Q: What are the two molecules?

A: The target is a DUF721 domain-containing protein from Bacteroidales: MEKREAKRLSEILPNVVGTVFGTDCQLRILESRAIEFWPEVIGSVAAAYTSDLKFVNGTLIVKVSSPILRHELFMQCAVLVEKLNKKVGEKVVLKILFR

The starting binder is a nanobody: EVQLVESGGGLVQAGDSLRLSCTASGRTLSVYIMAWFRQAPGKEREFVSVIIWFDGKTDYADSVRGRFSISADSAKNTVYLQMNSLKPEDTAVYYCAVGSILTNDSPSTEGAYDHWGQGTQVTVSS

Here is the predicted structure of the unmutated complex.
């Protein structure tokens, strides 16, 4: 279950929710950042064909509207994972699934 | 390796039309973007138009919008630039370029493109 307003929580309660929300809250923030970096990682042209980005158990799921582009992105999956994690600064993306 | 060959340049009068062709050989173009750039004497090379190969989506520099039209023929691995209502200001060497759809550069910049043709001269007299 994704947090609805993680930005507001992090602004108001930066270190109050430690143990109770600690690892899960930090993970959702990092996952959000990975999604925000997606257009920069694949370029604005290709990003226009992608949508519905979400995480499930470390897997970033991406809808791709072009079957031709989907195949190309699948072939570059390992490189895309590495680039996203470099942008986030943590290993938050374990793999990417293109649907 | 991709090789690009431009053709169709020449000397025309203002108001005339001209069609440039760019034929690619080597690789399949399904995940490429293709563009036309031009370089007038004494000026930097500038963006003219781009097409996304697999869906035909296009864009144009403001200076040519409405007068130029880019299109593709996948059967011939060829991109065309139809240039209508030509002006003396359109005089330039026109270059065809191809790059990956996964480029991190804007399609209007030279950095988005990995391979370039030799260019074809278009001269528009008044």
């Amino acid at each position: 279950m994704e947090k609805r307003e993680a930005k507001r929580l992090s602004e108001i309660l930066p270190n109050v929710v430690g143990t109770v929300f600690g690892t899960d809250c930090q993970l959702r923030i990092l996952e959000s950042r990975a999604i925000e970096f997606w257009p920069e990682v694949i370029g604005s042209v290709a990003a226009a064909y992608t949508s519905d980005l979400k995480f499930v158990n470390g897997t970033l799921i991406v809808k791709v509207s072009s079957p031709i582009l989907r195949h190309e992105l699948f072939m570059q999956c390992a490189v895309l994972v590495e680039k996203l994690n470099k942008k986030v600064g943590e290993k938050v993306v374990l793999k990417i699934l293109f649907r | 390796e991709v090789q690009l060959v431009e053709s169709g340049g020449g000397l025309v009068q203002a108001g005339d039309s001209l069609r440039l062709s760019c034929t690619a050989s080597g690789r399949t173009l399904s995940v490429y973007i293709m563009a036309w750039f031009r370089q007038a004497p004494g000026k930097e090379r500038e963006f003219v138009s781009v097409i996304i190969w697999f869906d035909g989506k296009t864009d144009y520099a403001d200076s040519v919008r409405g007068r130029f039209s880019i299109s593709a023929d996948s059967a011939k691995n060829t991109v065309y630039l139809q240039m209508n209502s030509l002006k003396p200001e359109d005089t330039a060497v026109y270059y065809c370029a191809v790059g990956s759809i996964l480029t991190n550069d804007s399609p209007s910049t030279e950095g988005a493109y990995d391979h370039w043709g030799q260019g074809t001269q278009v001269t528009v007299s008044s």

Numbering runs sequentially along each chain, not by an antibody scheme. All structures and binding effects here, however believable, are computed rather than measured.

Q: Where does the nanobody sit?

A: On a mostly helical surface, around target residues 40 to 49 and 66 to 76. In the binder's CDR1, V31 rests on target E72. In CDR2, I52, F54 and D55 gather around target Y49, with F54 also reaching S66 and I68. In CDR3, I101 lies against target V45 and A46, L102 against L73 and P107 against V45, while N104 hydrogen-bonds to the backbone of G43.

Q: In the model, does V31L/L102M/N104T tighten or loosen the complex?

A: It tightens the modelled complex and becomes the working design. Binder L31 keeps target E72 and adds I68, while M102 keeps L73 and adds I42 and Q76. T104 gives up the hydrogen bond to G43 and only grazes the target. Wider nonpolar contact may outweigh that loss, but no single replacement can be credited.

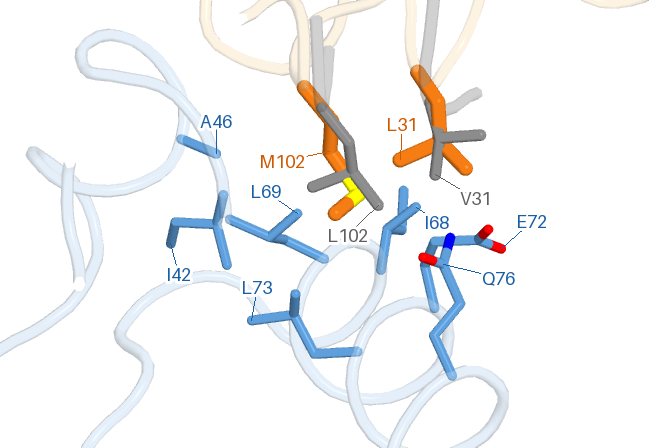
L102M and V31L near I42, I68, E72, L73 and Q76, with old side chains gray, new ones orange and target residues blue. The close-ups each come from a single predicted structure, whose polar contacts are dashed; a bond that most other predictions lack is treated as absent in the text.

Q: Would T103S, in CDR3, be a step backward?

A: No, a predicted step forward, and it joins the working design. Serine, like threonine, only skims target I42, G43 and S44, but neighboring binder M102 now reaches L69. Shedding a methyl group may let the loop settle better.

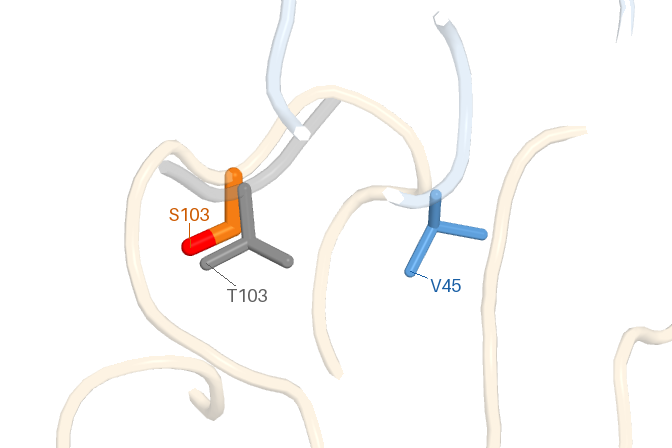
T103S, with target V45.

Q: Gain, loss or no change from L31M/K57Y/I101S?

A: A large predicted loss, and the model cannot place the binder reliably. Before, binder L31 lay against target I68 and E72, K57 in CDR2 brushed Y49, and I101 covered V45 while forming a backbone hydrogen bond with A46. Removing isoleucine's nonpolar bulk could be costly, though the three effects cannot be separated.

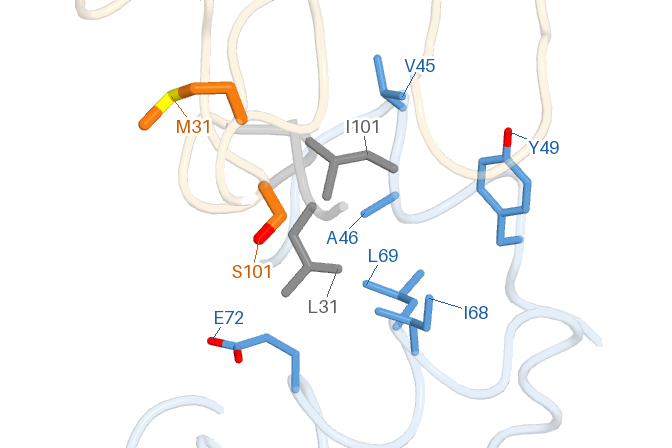
I101S and L31M laid onto the earlier design's pose, near target V45, A46, I68 and E72.

Q: Would one expect L31A/K57N/M102Y to bind less well than the working design?

A: Yes, much weaker binding is expected. Binder N57 gains a hydrogen bond to target Y49, but A31 loses I68 and hardly reaches E72. Y102 keeps L69 and L73, trading I42 and Q76 for A46. The lost packing may matter more than the new bond, though no replacement is isolated.

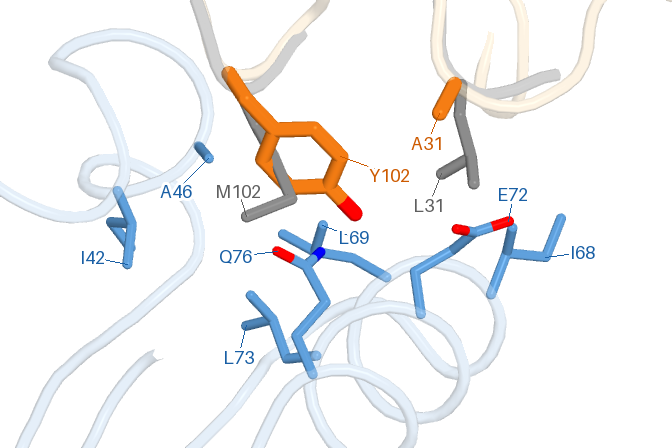
M102Y and L31A, with target I42, A46, I68, L69, E72 and L73.

Q: Does the S103Q variant lose affinity?

A: Yes, predicted affinity falls sharply. Where serine made only glancing contact, binder Q103 presses against target I42 and forms a backbone hydrogen bond with it. These added contacts do not explain the drop; perhaps the longer side chain strains the loop.

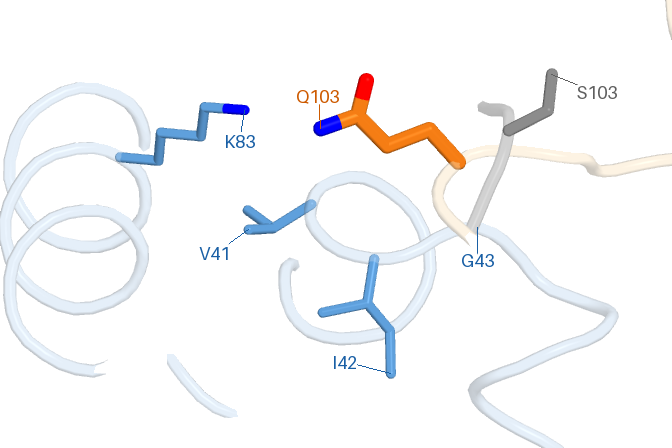
S103Q beside target V41, I42, G43 and K83.

Q: Does L31F tighten or loosen the modelled complex?

A: It loosens it greatly. Phenylalanine meets target I68 and E72 just as leucine does, but binder M102 loses L69. The rigid ring may be too bulky to let both loops sit well against this helix.

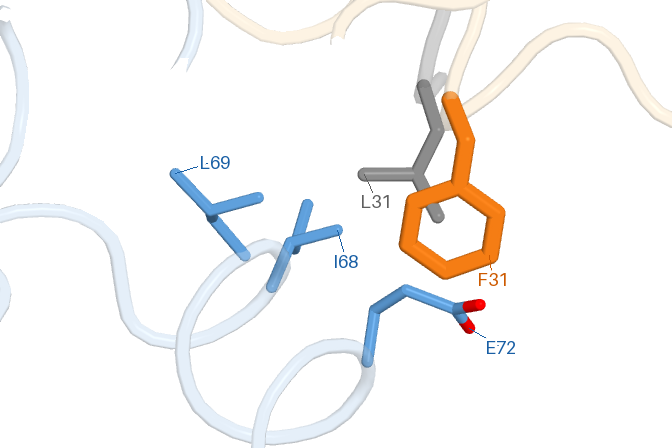
L31F, with target I68, L69 and E72.

Q: Would F54L set the binder back?

A: No, predicted binding improves, and the working design takes it on. Leucine retains phenylalanine's contacts with target Y49 and S66, so a ring seems unnecessary there. Binder I52 loses Y49 and M102 loses L69, however, leaving the gain unexplained by contacts.

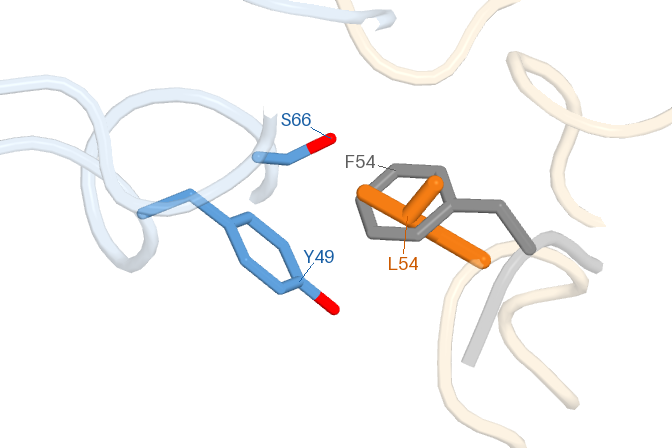
F54L next to target Y49 and S66.

Q: Is K57R a gain, a loss or no change?

A: Essentially no change is predicted, so K57 stays. The binder's lysine has no lasting contact, whereas arginine leans on target Y49. Its flat, charged end suits aromatic rings but apparently adds little here.

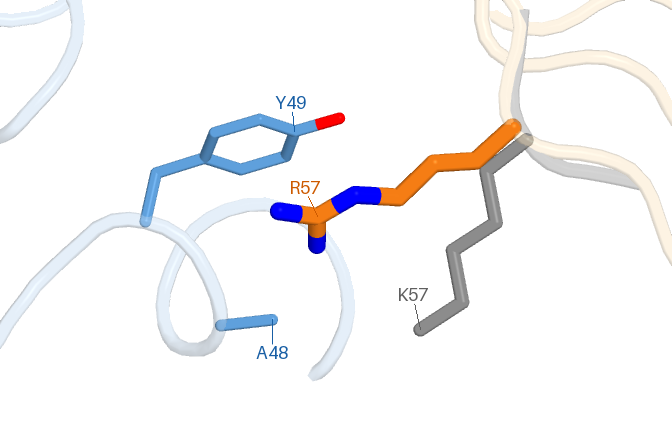
K57R near target A48 and Y49.

Q: Should one anticipate weaker binding from I52V?

A: No, comparable binding is anticipated, and I52 is retained. Both branched side chains rest on target V45, so isoleucine's extra carbon seems dispensable.

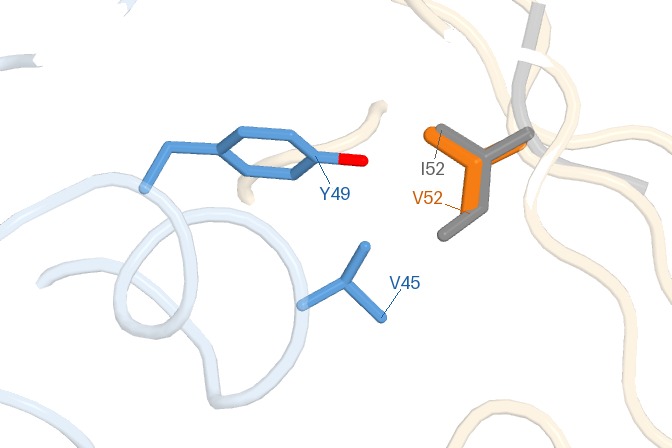
I52V, with target V45 and Y49.

Q: Does I101Y cost affinity?

A: Yes, a great deal in the prediction, and no dependable pose emerges. Binder I101 nestles against target V45 and Y49, with its backbone bonded to A46. A large ring tipped with a hydroxyl probably cannot fit that spot.

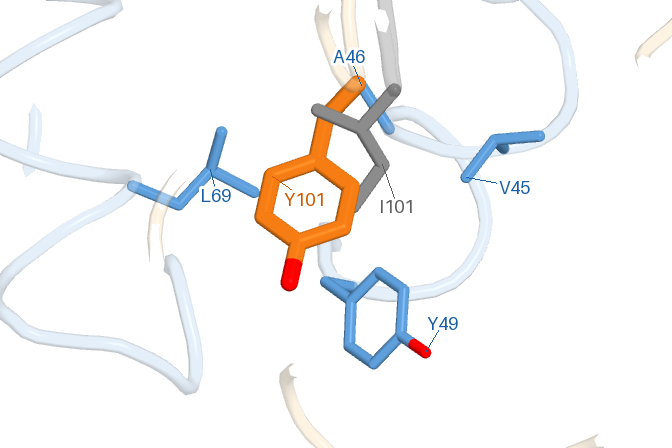
I101Y among target V45, A46, Y49 and L69.

Q: Is the modelled complex tighter or looser with S108Y?

A: Neither; it is about the same, and S108 stays. Neither residue keeps contact with the target from this CDR3 position, so the ring presumably has nothing to grip.

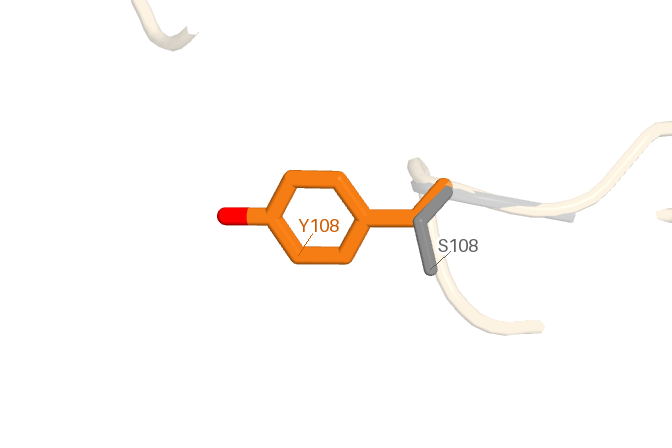
S108Y, with no target residue close enough to draw.

Q: Would L31E be a step backward?

A: Yes, predicted binding worsens greatly. Binder L31 now lies against target I68, L69 and E72. Glutamate gives up that packing and brings a negative charge close to E72, which likely repels it. New contacts from binder S30 and L54 to I68 do not compensate.

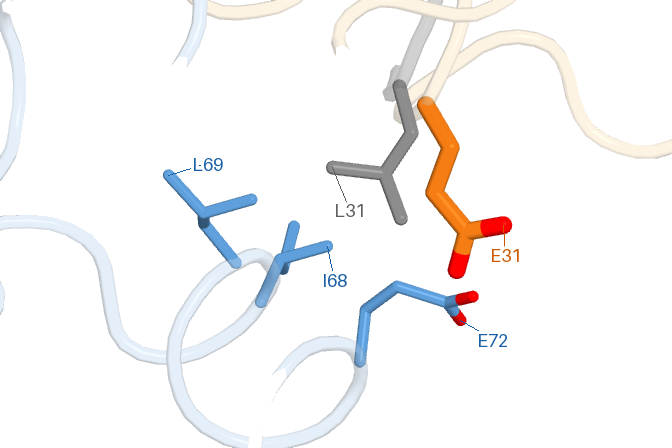
L31E, with target I68, L69 and E72.

Q: Gain, loss or no change with I101E?

A: A large predicted loss, with the binder's placement again uncertain. Isoleucine's fit against target V45 and Y49 is largely nonpolar, and burying a carboxylate there would probably be expensive.

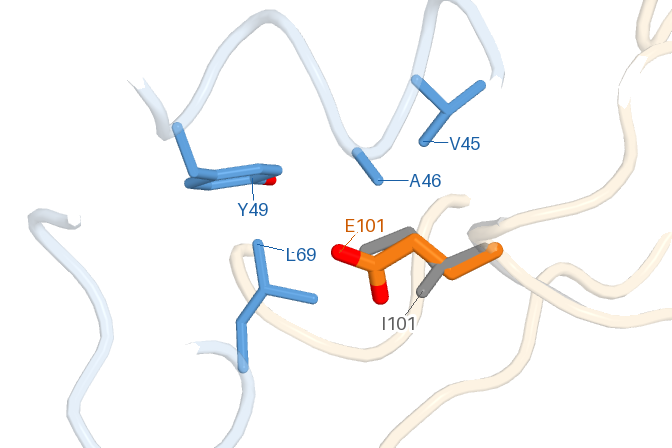
I101E amid target V45, A46, Y49 and L69.

Q: Would one expect D55W to bind less well than the working design?

A: Yes, far weaker binding is expected. Binder D55 both touches and hydrogen-bonds to target Y49. Tryptophan lies against Y49 and S66 without that bond, while binder L54 loses both those residues and I101 loses Y49. The big ring seems to displace its neighbors.

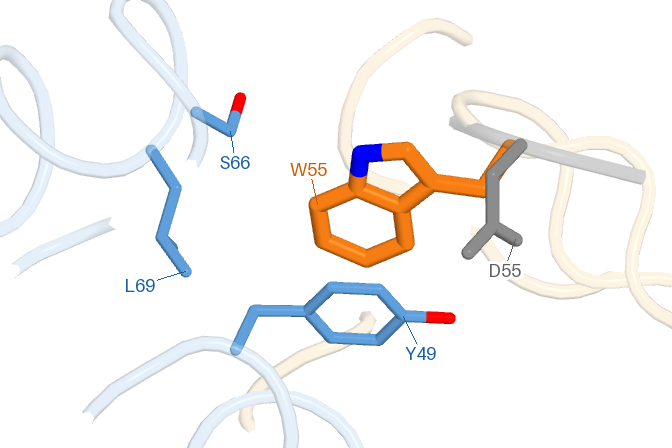
D55W near target Y49, S66 and L69.

Q: Does the S103R variant lose affinity?

A: Yes, heavily, according to the model. Arginine grazes target G43 and S44 just as serine does, so contacts offer no explanation. As with glutamine, size may be the trouble.

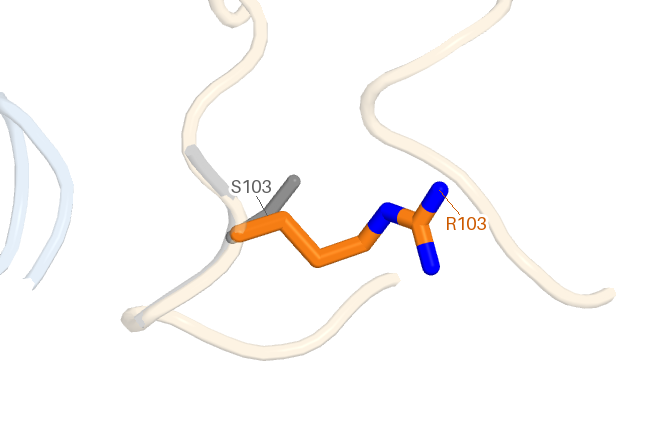
S103R, with no target residue near enough to be drawn.

Q: Does M102T tighten or loosen the complex in the model?

A: It loosens the modelled complex, though less drastically than the other losses. Binder M102 reaches firmly to target I42, L73 and Q76, whereas threonine only brushes these and a few neighbors. It is probably too short and polar to fill the space between the helices.

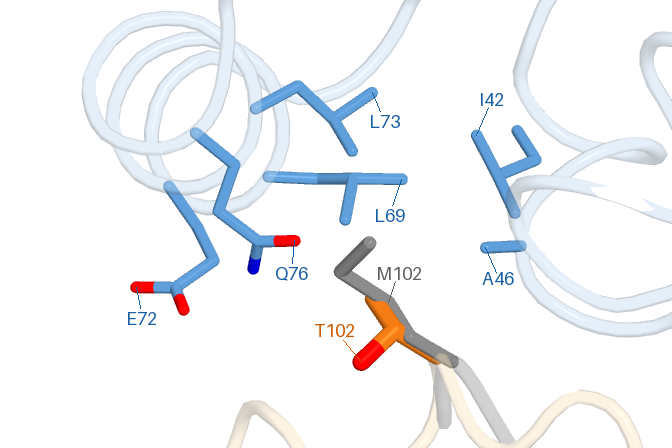
M102T, with target I42, A46, L69, E72, L73 and Q76.

Q: Would S103L be a step back?

A: Yes, a large one in predicted binding. Leucine skims target I42 as well as serine's G43 and S44, and binder L54 gains I68, none of which explains the loss. Polar, charged and nonpolar replacements all fare badly here, suggesting that the loop needs a small residue.

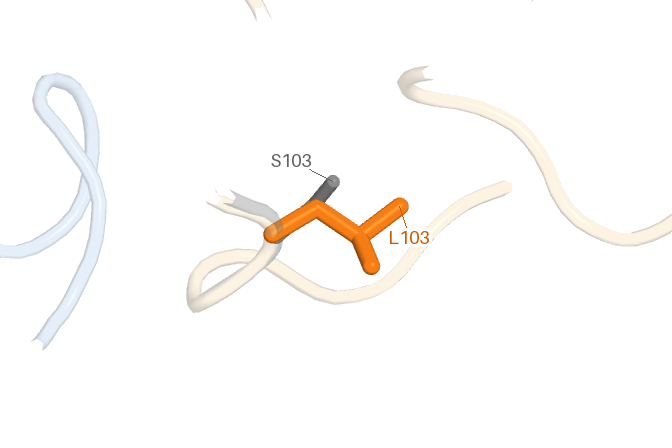
S103L, with no target residue close enough to show.

Q: Which design comes out best overall?

A: The one carrying V31L/F54L/L102M/T103S/N104T, which is predicted to bind far better than the start and has a confidently modelled interface: EVQLVESGGGLVQAGDSLRLSCTASGRTLSLYIMAWFRQAPGKEREFVSVIIWLDGKTDYADSVRGRFSISADSAKNTVYLQMNSLKPEDTAVYYCAVGSIMSTDSPSTEGAYDHWGQGTQVTVSS

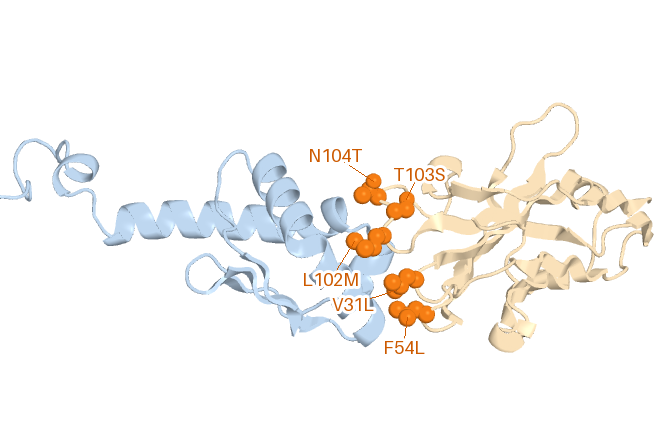
The whole final complex, with the target pale blue, the binder pale orange and the side chains that differ from the start as orange spheres.

Q: What does this target want from a binder?

A: The predictions favor medium-sized nonpolar side chains against its helices. Binder L31 covers target I68, L69 and E72. I101 fits against V45 and Y49, with a backbone hydrogen bond to A46, and the long, flexible M102 spans I42, L73 and Q76. In CDR2, leucine is preferred to phenylalanine at 54, beside D55 and its hydrogen bond to target Y49. Binder P107 and either isoleucine or valine at 52 rest on target V45.

Binder position 103 does best with serine despite hardly touching the target, while arginine at 57 and tyrosine at 108 make little difference. The predictions argue against the bulky rings tried at 31, 55 and 101, negative charge at 31 or 101, a short polar residue at 102, and large side chains at 103.